Changing a nanobody against an ASCH domain-containing protein

The target is an ASCH domain-containing protein from Candidatus Yanofskybacteria: MKRLNFVDEALIPIILGKKRITIRKYREGSHDVTFAQILRAEFPCGLGLLIRVTNTPDKTPLKMLSQDTLERDGYANHEEALADLKNFYPYLTMESDVIAISFEPLGYSISFEDQPLIDARDVAFPAW

The starting nanobody, numbered sequentially and not by an antibody scheme: QVQLQESGGGLVQAGGSLRLSCAASGSLDKMSGLGWYRQAPGKQRELLASIILILEWDYADSVKDRFTISRDNAKNTVYLQINSLKPEDTAVYYCNSKRSEGWRRYEDYWGQGTQVTVSS

Here is the predicted structure of the unmutated complex.
């Protein structure tokens, strides 16, 4: 099952419906998810959440994301999204390609064998 | 509060290699981002490589073929392998940690830096 990593603080917004989109920097071969695909959302605390992809994600310049897309990730506008994303992608610009993955939660998954999955020796380019 | 200490710098001839180390006082698992920066005299600090949310790696285009970031959770240490060094790589190299302070709020922690000097 393909996995997406989230910060622990995203768990509550996802559960409450305040976050139904995740925006990632586009890289060829990364975040290759498809409509209706079931993924495991992973949190550093060890909790997992099953999610279903609800769009057909495609690379898009950040400036071209719709207002609805931004609001479903909890951003008021493109500038807010860029400022937040630059915490992780410092070279990101409004012209940079991103991929917006829309999803819905299906249920909880608790991993007992997946801890810790965070050893850099285990993965060259992890699935997101 | 996180404390970071870099080591492994030094003088090296062009074409050489070094491995920089960054020892952290806090668990690396609680860091939202880990990165290496450098600053040459008279220039702005530039990002070289980062680890994002444990499992995503990113590199500046200028170094992506020569530099590799990695981490060892058992030693609470982040590494930067720097190969095929050129005189223009001469700089102070800094380790950075980005720790969450709440939803979409982050604090940067910096080491004191380690000098890398590349002679022709």
């Amino acid at each position: 099952m393909k996995r997406l990593n989230f910060v622990d603080e995203a768990l509550i917004p996802i559960i409450l419906g305040k976050k139904r989109i995740t925006i990632r920097k586009y890289r060829e071969g990364s975040h290759d998810v498809t409509f209706a695909q079931i993924l495991r959302a992973e949190f550093p605390c060890g909790l997992g959440l099953l999610i279903r992809v609800t769009n057909t994600p495609d690379k898009t310049p950040l400036k071209m994301l719709s207002q609805d897309t931004l609001e479903r990730d909890g951003y008021a506008n493109h500038e807010e999204a860029l400022a937040d994303l630059k915490n992780f992608y410092p070279y990101l610009t409004m012209e940079s390609d991103v991929i917006a993955i829309s999803f819905e939660p299906l249920g909880y998954s608790i991993s007992f064998e997946d801890q810790p999955l965070i050893d850099a020796r285990d993965v060259a380019f992890p699935a997101w | 509060q996180v404390q970071l200490q870099e080591s492994g710098g030094g003088l090296v001839q062009a074409g050489g290699s070094l491995r920089l180390s960054c020892a952290a006082s806090g668990s690396l698992d609680k860091m939202s981002g880990l990165g290496w920066y450098r600053q040459a005299p008279g220039k702005q600090r530039e990002l070289l490589a980062s680890i994002i949310l444990i499992l995503e790696w990113d590199y500046a285009d200028s170094v992506k073929d020569r530099f590799t970031i990695s981490r060892d959770n058992a030693k609470n240490t982040v590494y930067l392998q720097i190969n095929s060094l050129k005189p223009e790589d001469t700089a102070v190299y800094y380790c950075n940690s980005k720790r969450s302070e709440g939803w979409r709020r982050y604090e940067d922690y910096w080491g004191q830096g380690t000098q890398v000097t590349v002679s022709s």

All structures and outcomes here are computed predictions, and none has been tested by experiment.

Problem: What does Leu53Met do in the binder's CDR2 loop?

Solution: The prediction is about level, so the starting design remains the incumbent, the best so far. Methionine, similarly hydrophobic, lies against target Asn5, Phe6 and Val7 just as leucine does.

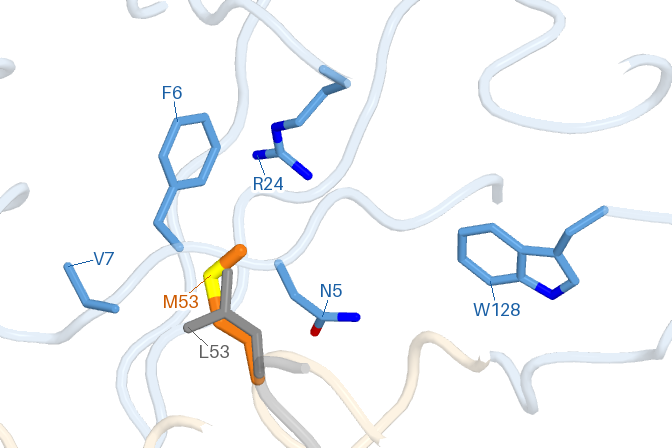
Leu53Met near target Asn5, Phe6 and Val7, with the old side chain gray, the new one orange and target residues blue. The close-ups each come from a single predicted structure, whose polar contacts are dashed; the description keeps to bonds found in a majority of the models.

Problem: How does Gly33Asn, in CDR1, fare?

Solution: It comes out ahead and becomes the incumbent. Glycine has no lasting contact, whereas asparagine rests on target Phe88 and hydrogen-bonds to its backbone, probably anchoring the loop. Binder Lys30 also gains a salt bridge to target Asp8.

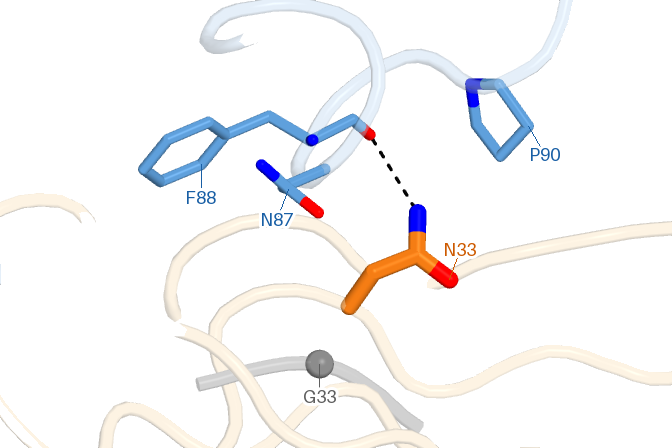
Gly33Asn beside target Asn87, Phe88 and Pro90.

Problem: What if Ile54Tyr and Glu56Lys in CDR2 accompany Arg104Ile in CDR3?

Solution: The mutant falls far behind, with no reliable placement on the target. In the incumbent, Glu56 hydrogen-bonds to target Tyr89, and Arg104 forms salt bridges with target Asp73 and Asp84. Reversing one charge and removing the other may be costly, but their effects cannot be separated from that of Ile54Tyr.

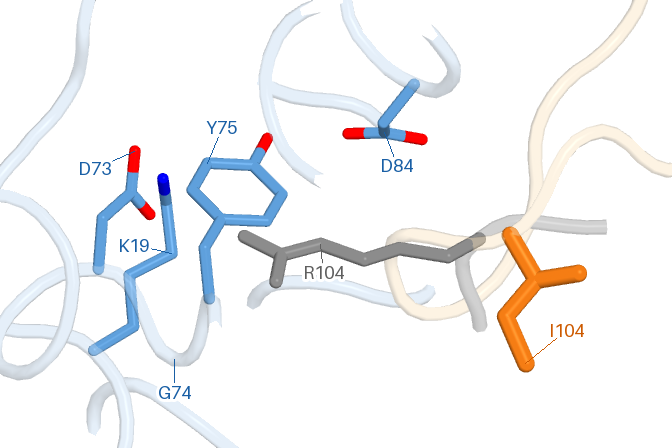
Arg104Ile, overlaid on the earlier pose, with target Asp73, Tyr75 and Asp84.

Problem: What comes of Ser32Trp, Ile52Leu and Ser100Gly, one in each CDR?

Solution: The modelled interface deteriorates sharply, leaving the pose uncertain. The incumbent's Ser32 and Ile52 both touch target Phe88, and its Ser100 hydrogen-bonds to target Glu9. Added bulk, altered branching or the lost hydroxyl could each be responsible.

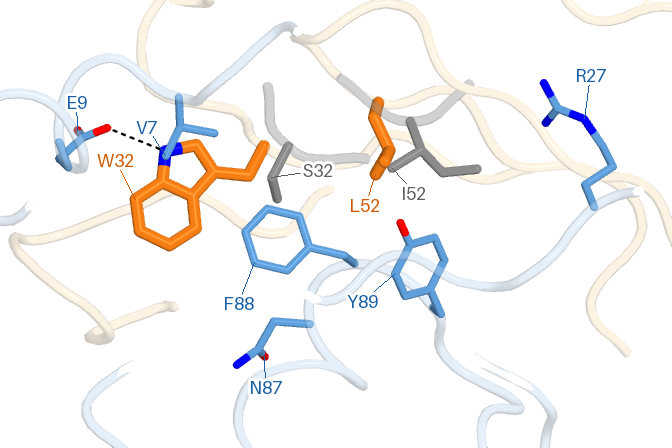
Ser32Trp and Ile52Leu near target Asn87, Phe88 and Tyr89.

Problem: How does Leu53Ile do alongside the CDR3 changes Lys98Glu and Trp103Tyr?

Solution: This mutant comes out far behind and cannot be placed with confidence. Beforehand, binder Leu53 touches target Asn5, Phe6 and Phe88, binder Lys98 meets target Asn87, and binder Trp103 covers target Glu9, Ala10, Pro13 and Lys19. A smaller ring might cover that patch less well, though no change is tested alone.

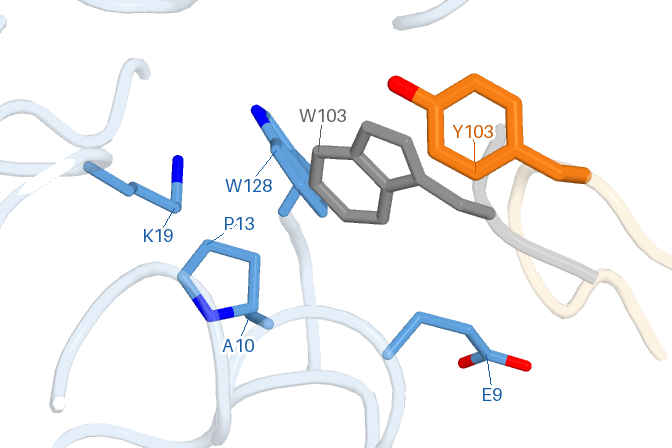
Trp103Tyr with target Glu9, Ala10, Pro13 and Lys19.

Problem: What happens with Arg104Trp alone?

Solution: The prediction puts it far behind, without a dependable pose. Arginine pairs with target Asp73 and Asp84 and hydrogen-bonds to target Tyr75 and the nearby backbone. Tryptophan lacks both its charge and its spread of hydrogen-bond donors, which this acidic site apparently needs.

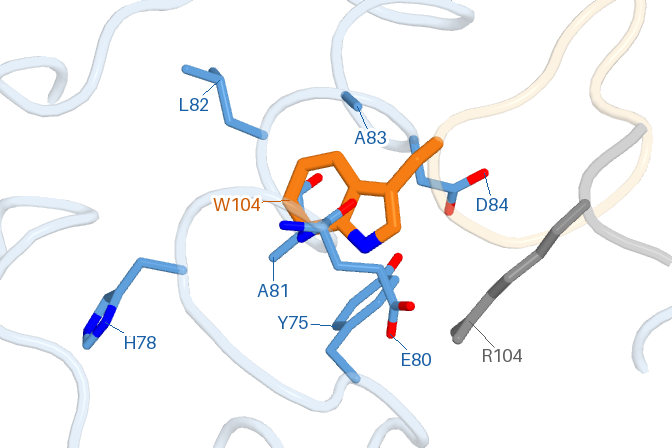
Arg104Trp, overlaid on the earlier pose, near target Tyr75, Glu80 and Asp84.

Problem: Does lengthening a CDR2 acid through Asp58Glu matter?

Solution: The modelled interface improves, and the change is kept. Glutamate retains the salt bridge to target Lys25 but gives up the one to target Arg27. Binder Ile51 now reaches target Phe125, and binder Glu56 hydrogen-bonds to target His31, so the benefit may come from the loop settling differently.

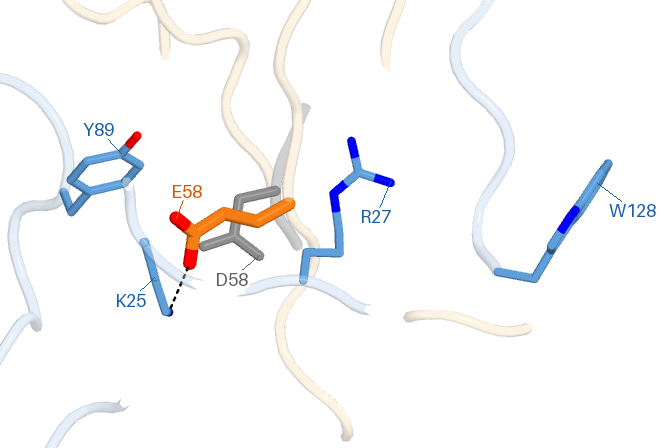
Asp58Glu with target Lys25, Arg27 and Tyr89.

Problem: Where does Ile54Phe, also in CDR2, leave the design?

Solution: It lands behind the incumbent. Either side chain only grazes the target near Asn5, but binder Ile51 loses target Phe125 and binder Trp57 loses contacts with target Arg27 and Pro126. In this setting, the ring seems to disturb its neighbors while adding little.

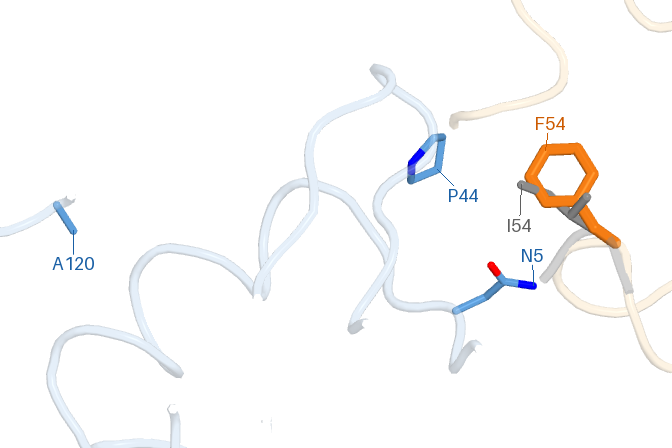
Ile54Phe near target Asn5, Pro44 and Ala120.

Problem: What is the effect of Ser32Glu in CDR1?

Solution: The modelled interface deteriorates. Serine sits against target Phe88, while glutamate touches target Val7 and approaches target Glu9. Repulsion between the acids is a plausible cause.

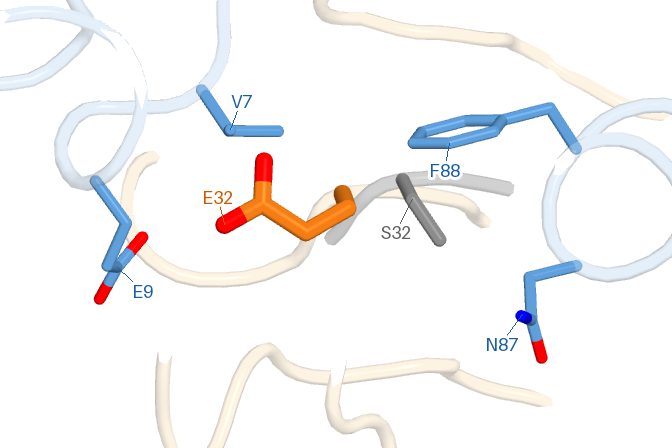
Ser32Glu with target Val7, Glu9 and Phe88.

Problem: How do Trp57Val in CDR2 and Trp103His in CDR3 fare together?

Solution: They come out far behind, and the binder shifts position. Binder Trp57 lies against target Arg27, Phe125 and Pro126, whereas valine finds no stable partner. Histidine leaves the target patch around Pro13 for target Trp128. Losing broad aromatic surfaces probably hurts, though each change's share is unknown.

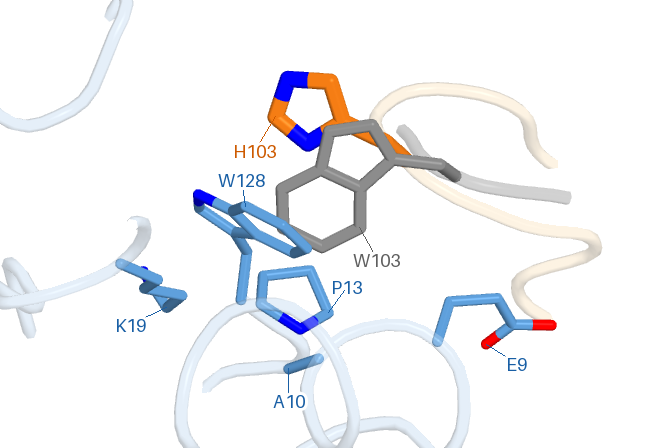
Trp103His with target Glu9, Pro13, Lys19 and Trp128.

Problem: What follows from pairing Ser32Lys with Glu56Ile?

Solution: A large deterioration follows, and no trustworthy pose emerges. Isoleucine cannot reproduce the side-chain hydrogen bonds from binder Glu56 to target His31 and Tyr89, or its salt bridge to target Arg24. Lysine, replacing a small residue beside target Phe88, may also contribute.

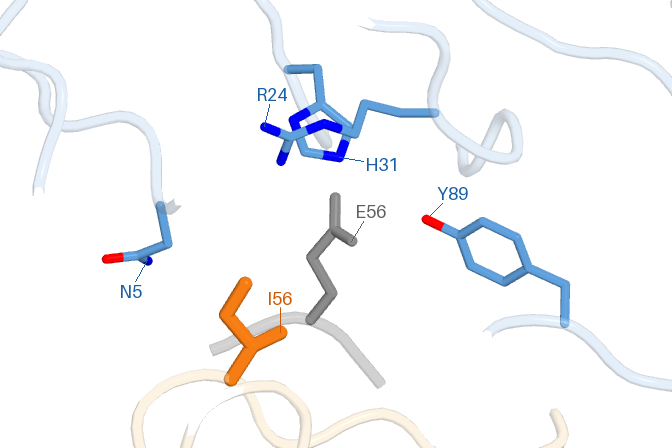
Glu56Ile among target Arg24, His31 and Tyr89.

Problem: What about Ser32Phe on its own?

Solution: It roughly ties with the incumbent and is not kept. The ring touches target Val7 and Asn87 as well as Phe88, so there is room for it, but more contact brings no clear predicted gain.

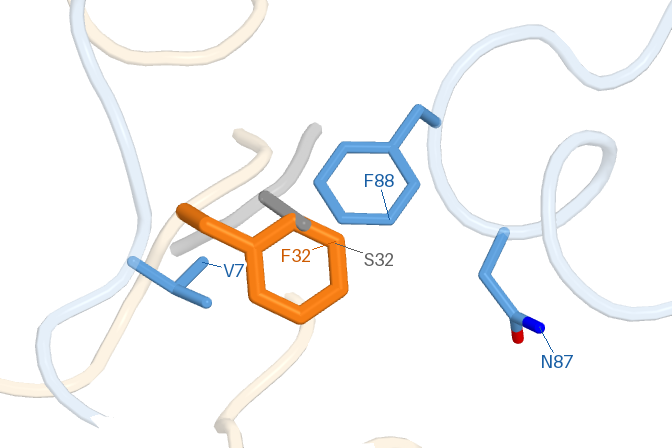
Ser32Phe beside target Val7, Asn87 and Phe88.

Problem: How do Leu53Pro and Leu55Ile in CDR2 combine with Gly102Ala in CDR3?

Solution: The modelled interface deteriorates greatly. Proline loses leucine's contacts with target Phe6 and Phe88, while the other changed positions have little contact before or after. Binder Asn33, Glu56 and Trp57 also lose packing. Proline's rigid backbone may distort CDR2, although its effect is not isolated.

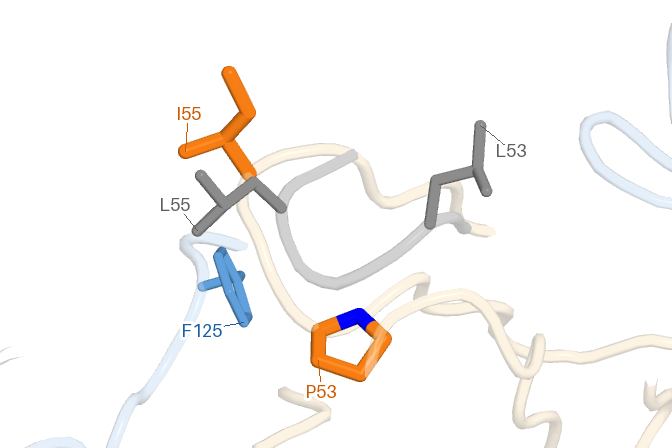
Leu53Pro and Leu55Ile near target Phe125, with the old binder overlaid on the new pose.

Problem: What results from Leu53Ile with Tyr106Pro in CDR3?

Solution: The pair ends up far behind, with its placement unresolved. Proline removes the ring that lies on target Asn87 and Phe88, and it constrains the backbone. Isoleucine's branching could also fit poorly beside target Phe6, so the cause remains open.

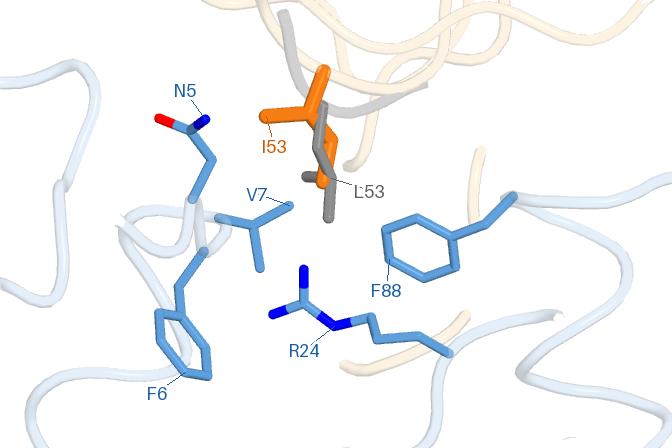
Leu53Ile, overlaid on the earlier pose, with target Phe6, Val7 and Phe88.

Problem: How does Leu53Met fare with Ser100Met and Gly102Ser in CDR3?

Solution: This mutant comes out ahead, and all three changes carry forward. Binder Met100 trades serine's hydrogen bond to target Glu9 for packing against target Val7, Glu9 and Phe88. Binder Met53 meets the same Val7 and Phe88, while binder Ser102 hardly reaches the target. Better hydrophobic coverage is a plausible reason, and since Leu53Met was level earlier, Met100 is a candidate, though unproven.

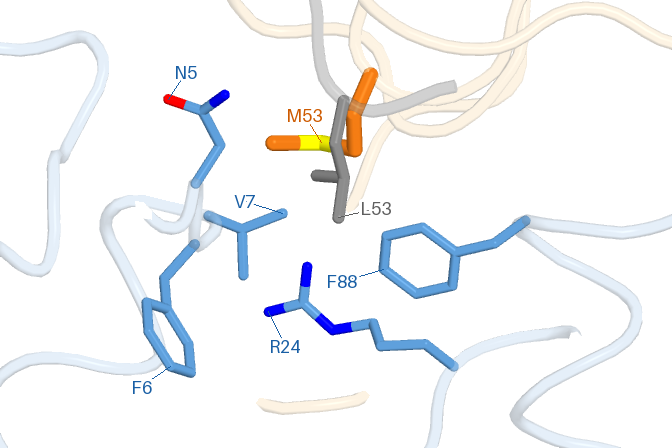
Leu53Met with target Phe6, Val7 and Phe88.

Problem: What do Ile52Asn and Ile54Phe do together in CDR2?

Solution: The modelled interface improves, giving a new incumbent. Binder Asn52 gives up isoleucine's contact with target Tyr89 but hydrogen-bonds to the backbone of target Phe88. Binder position 54 switches from target Ile118 to target Asn5, Arg24 and Phe88. Because Ile54Phe alone fell behind, its value appears to depend on Asn52 or the other changes adopted since.

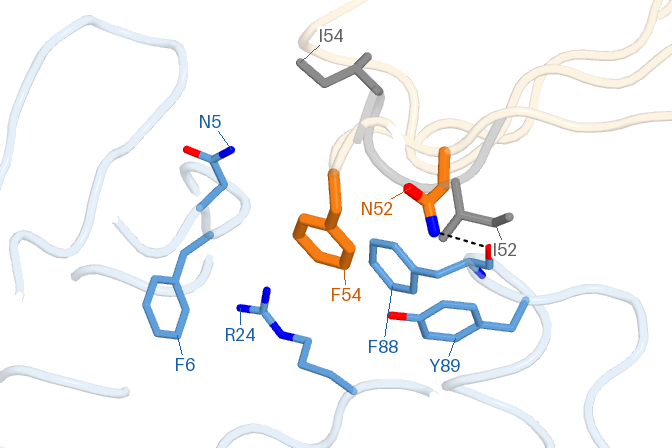
Ile52Asn and Ile54Phe near target Asn5, Arg24 and Phe88, with the old binder overlaid on the new pose.

The best design, far ahead of the start in the prediction and with a confidently modelled interface, carries Gly33Asn, Ile52Asn, Leu53Met, Ile54Phe, Asp58Glu, Ser100Met and Gly102Ser: QVQLQESGGGLVQAGGSLRLSCAASGSLDKMSNLGWYRQAPGKQRELLASINMFLEWEYADSVKDRFTISRDNAKNTVYLQINSLKPEDTAVYYCNSKRMESWRRYEDYWGQGTQVTVSS

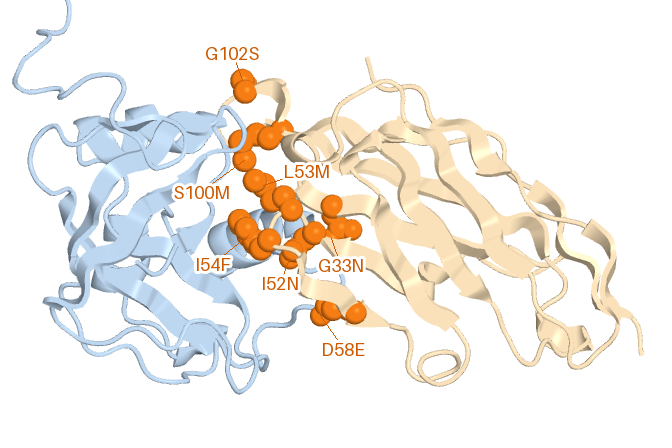
The final complex, with the target pale blue, the binder pale orange and side chains that differ from the start as orange spheres.

The predictions favor a binder that surrounds target Phe88, with asparagines at binder positions 33 and 52 bonding to its backbone and Met53, Phe54 and Tyr106 packed against it. Binder Met100 and the broad ring of Trp103 cover the target surface from Val7 to Pro13, while framework Leu47 rests on target Pro90 and Tyr91. Among the binder's charged residues, they favor Arg104 between target Asp73 and Asp84, Glu58 facing target Lys25, and Glu56 bonding to target His31 and Tyr89.

They disfavor an acid at binder position 32, tryptophan at 104, and Phe54 without the accompanying changes. Prolines at 53 or 106, smaller residues at 57 or 103, and replacements for Glu56 also look risky, although that evidence comes only from combined changes.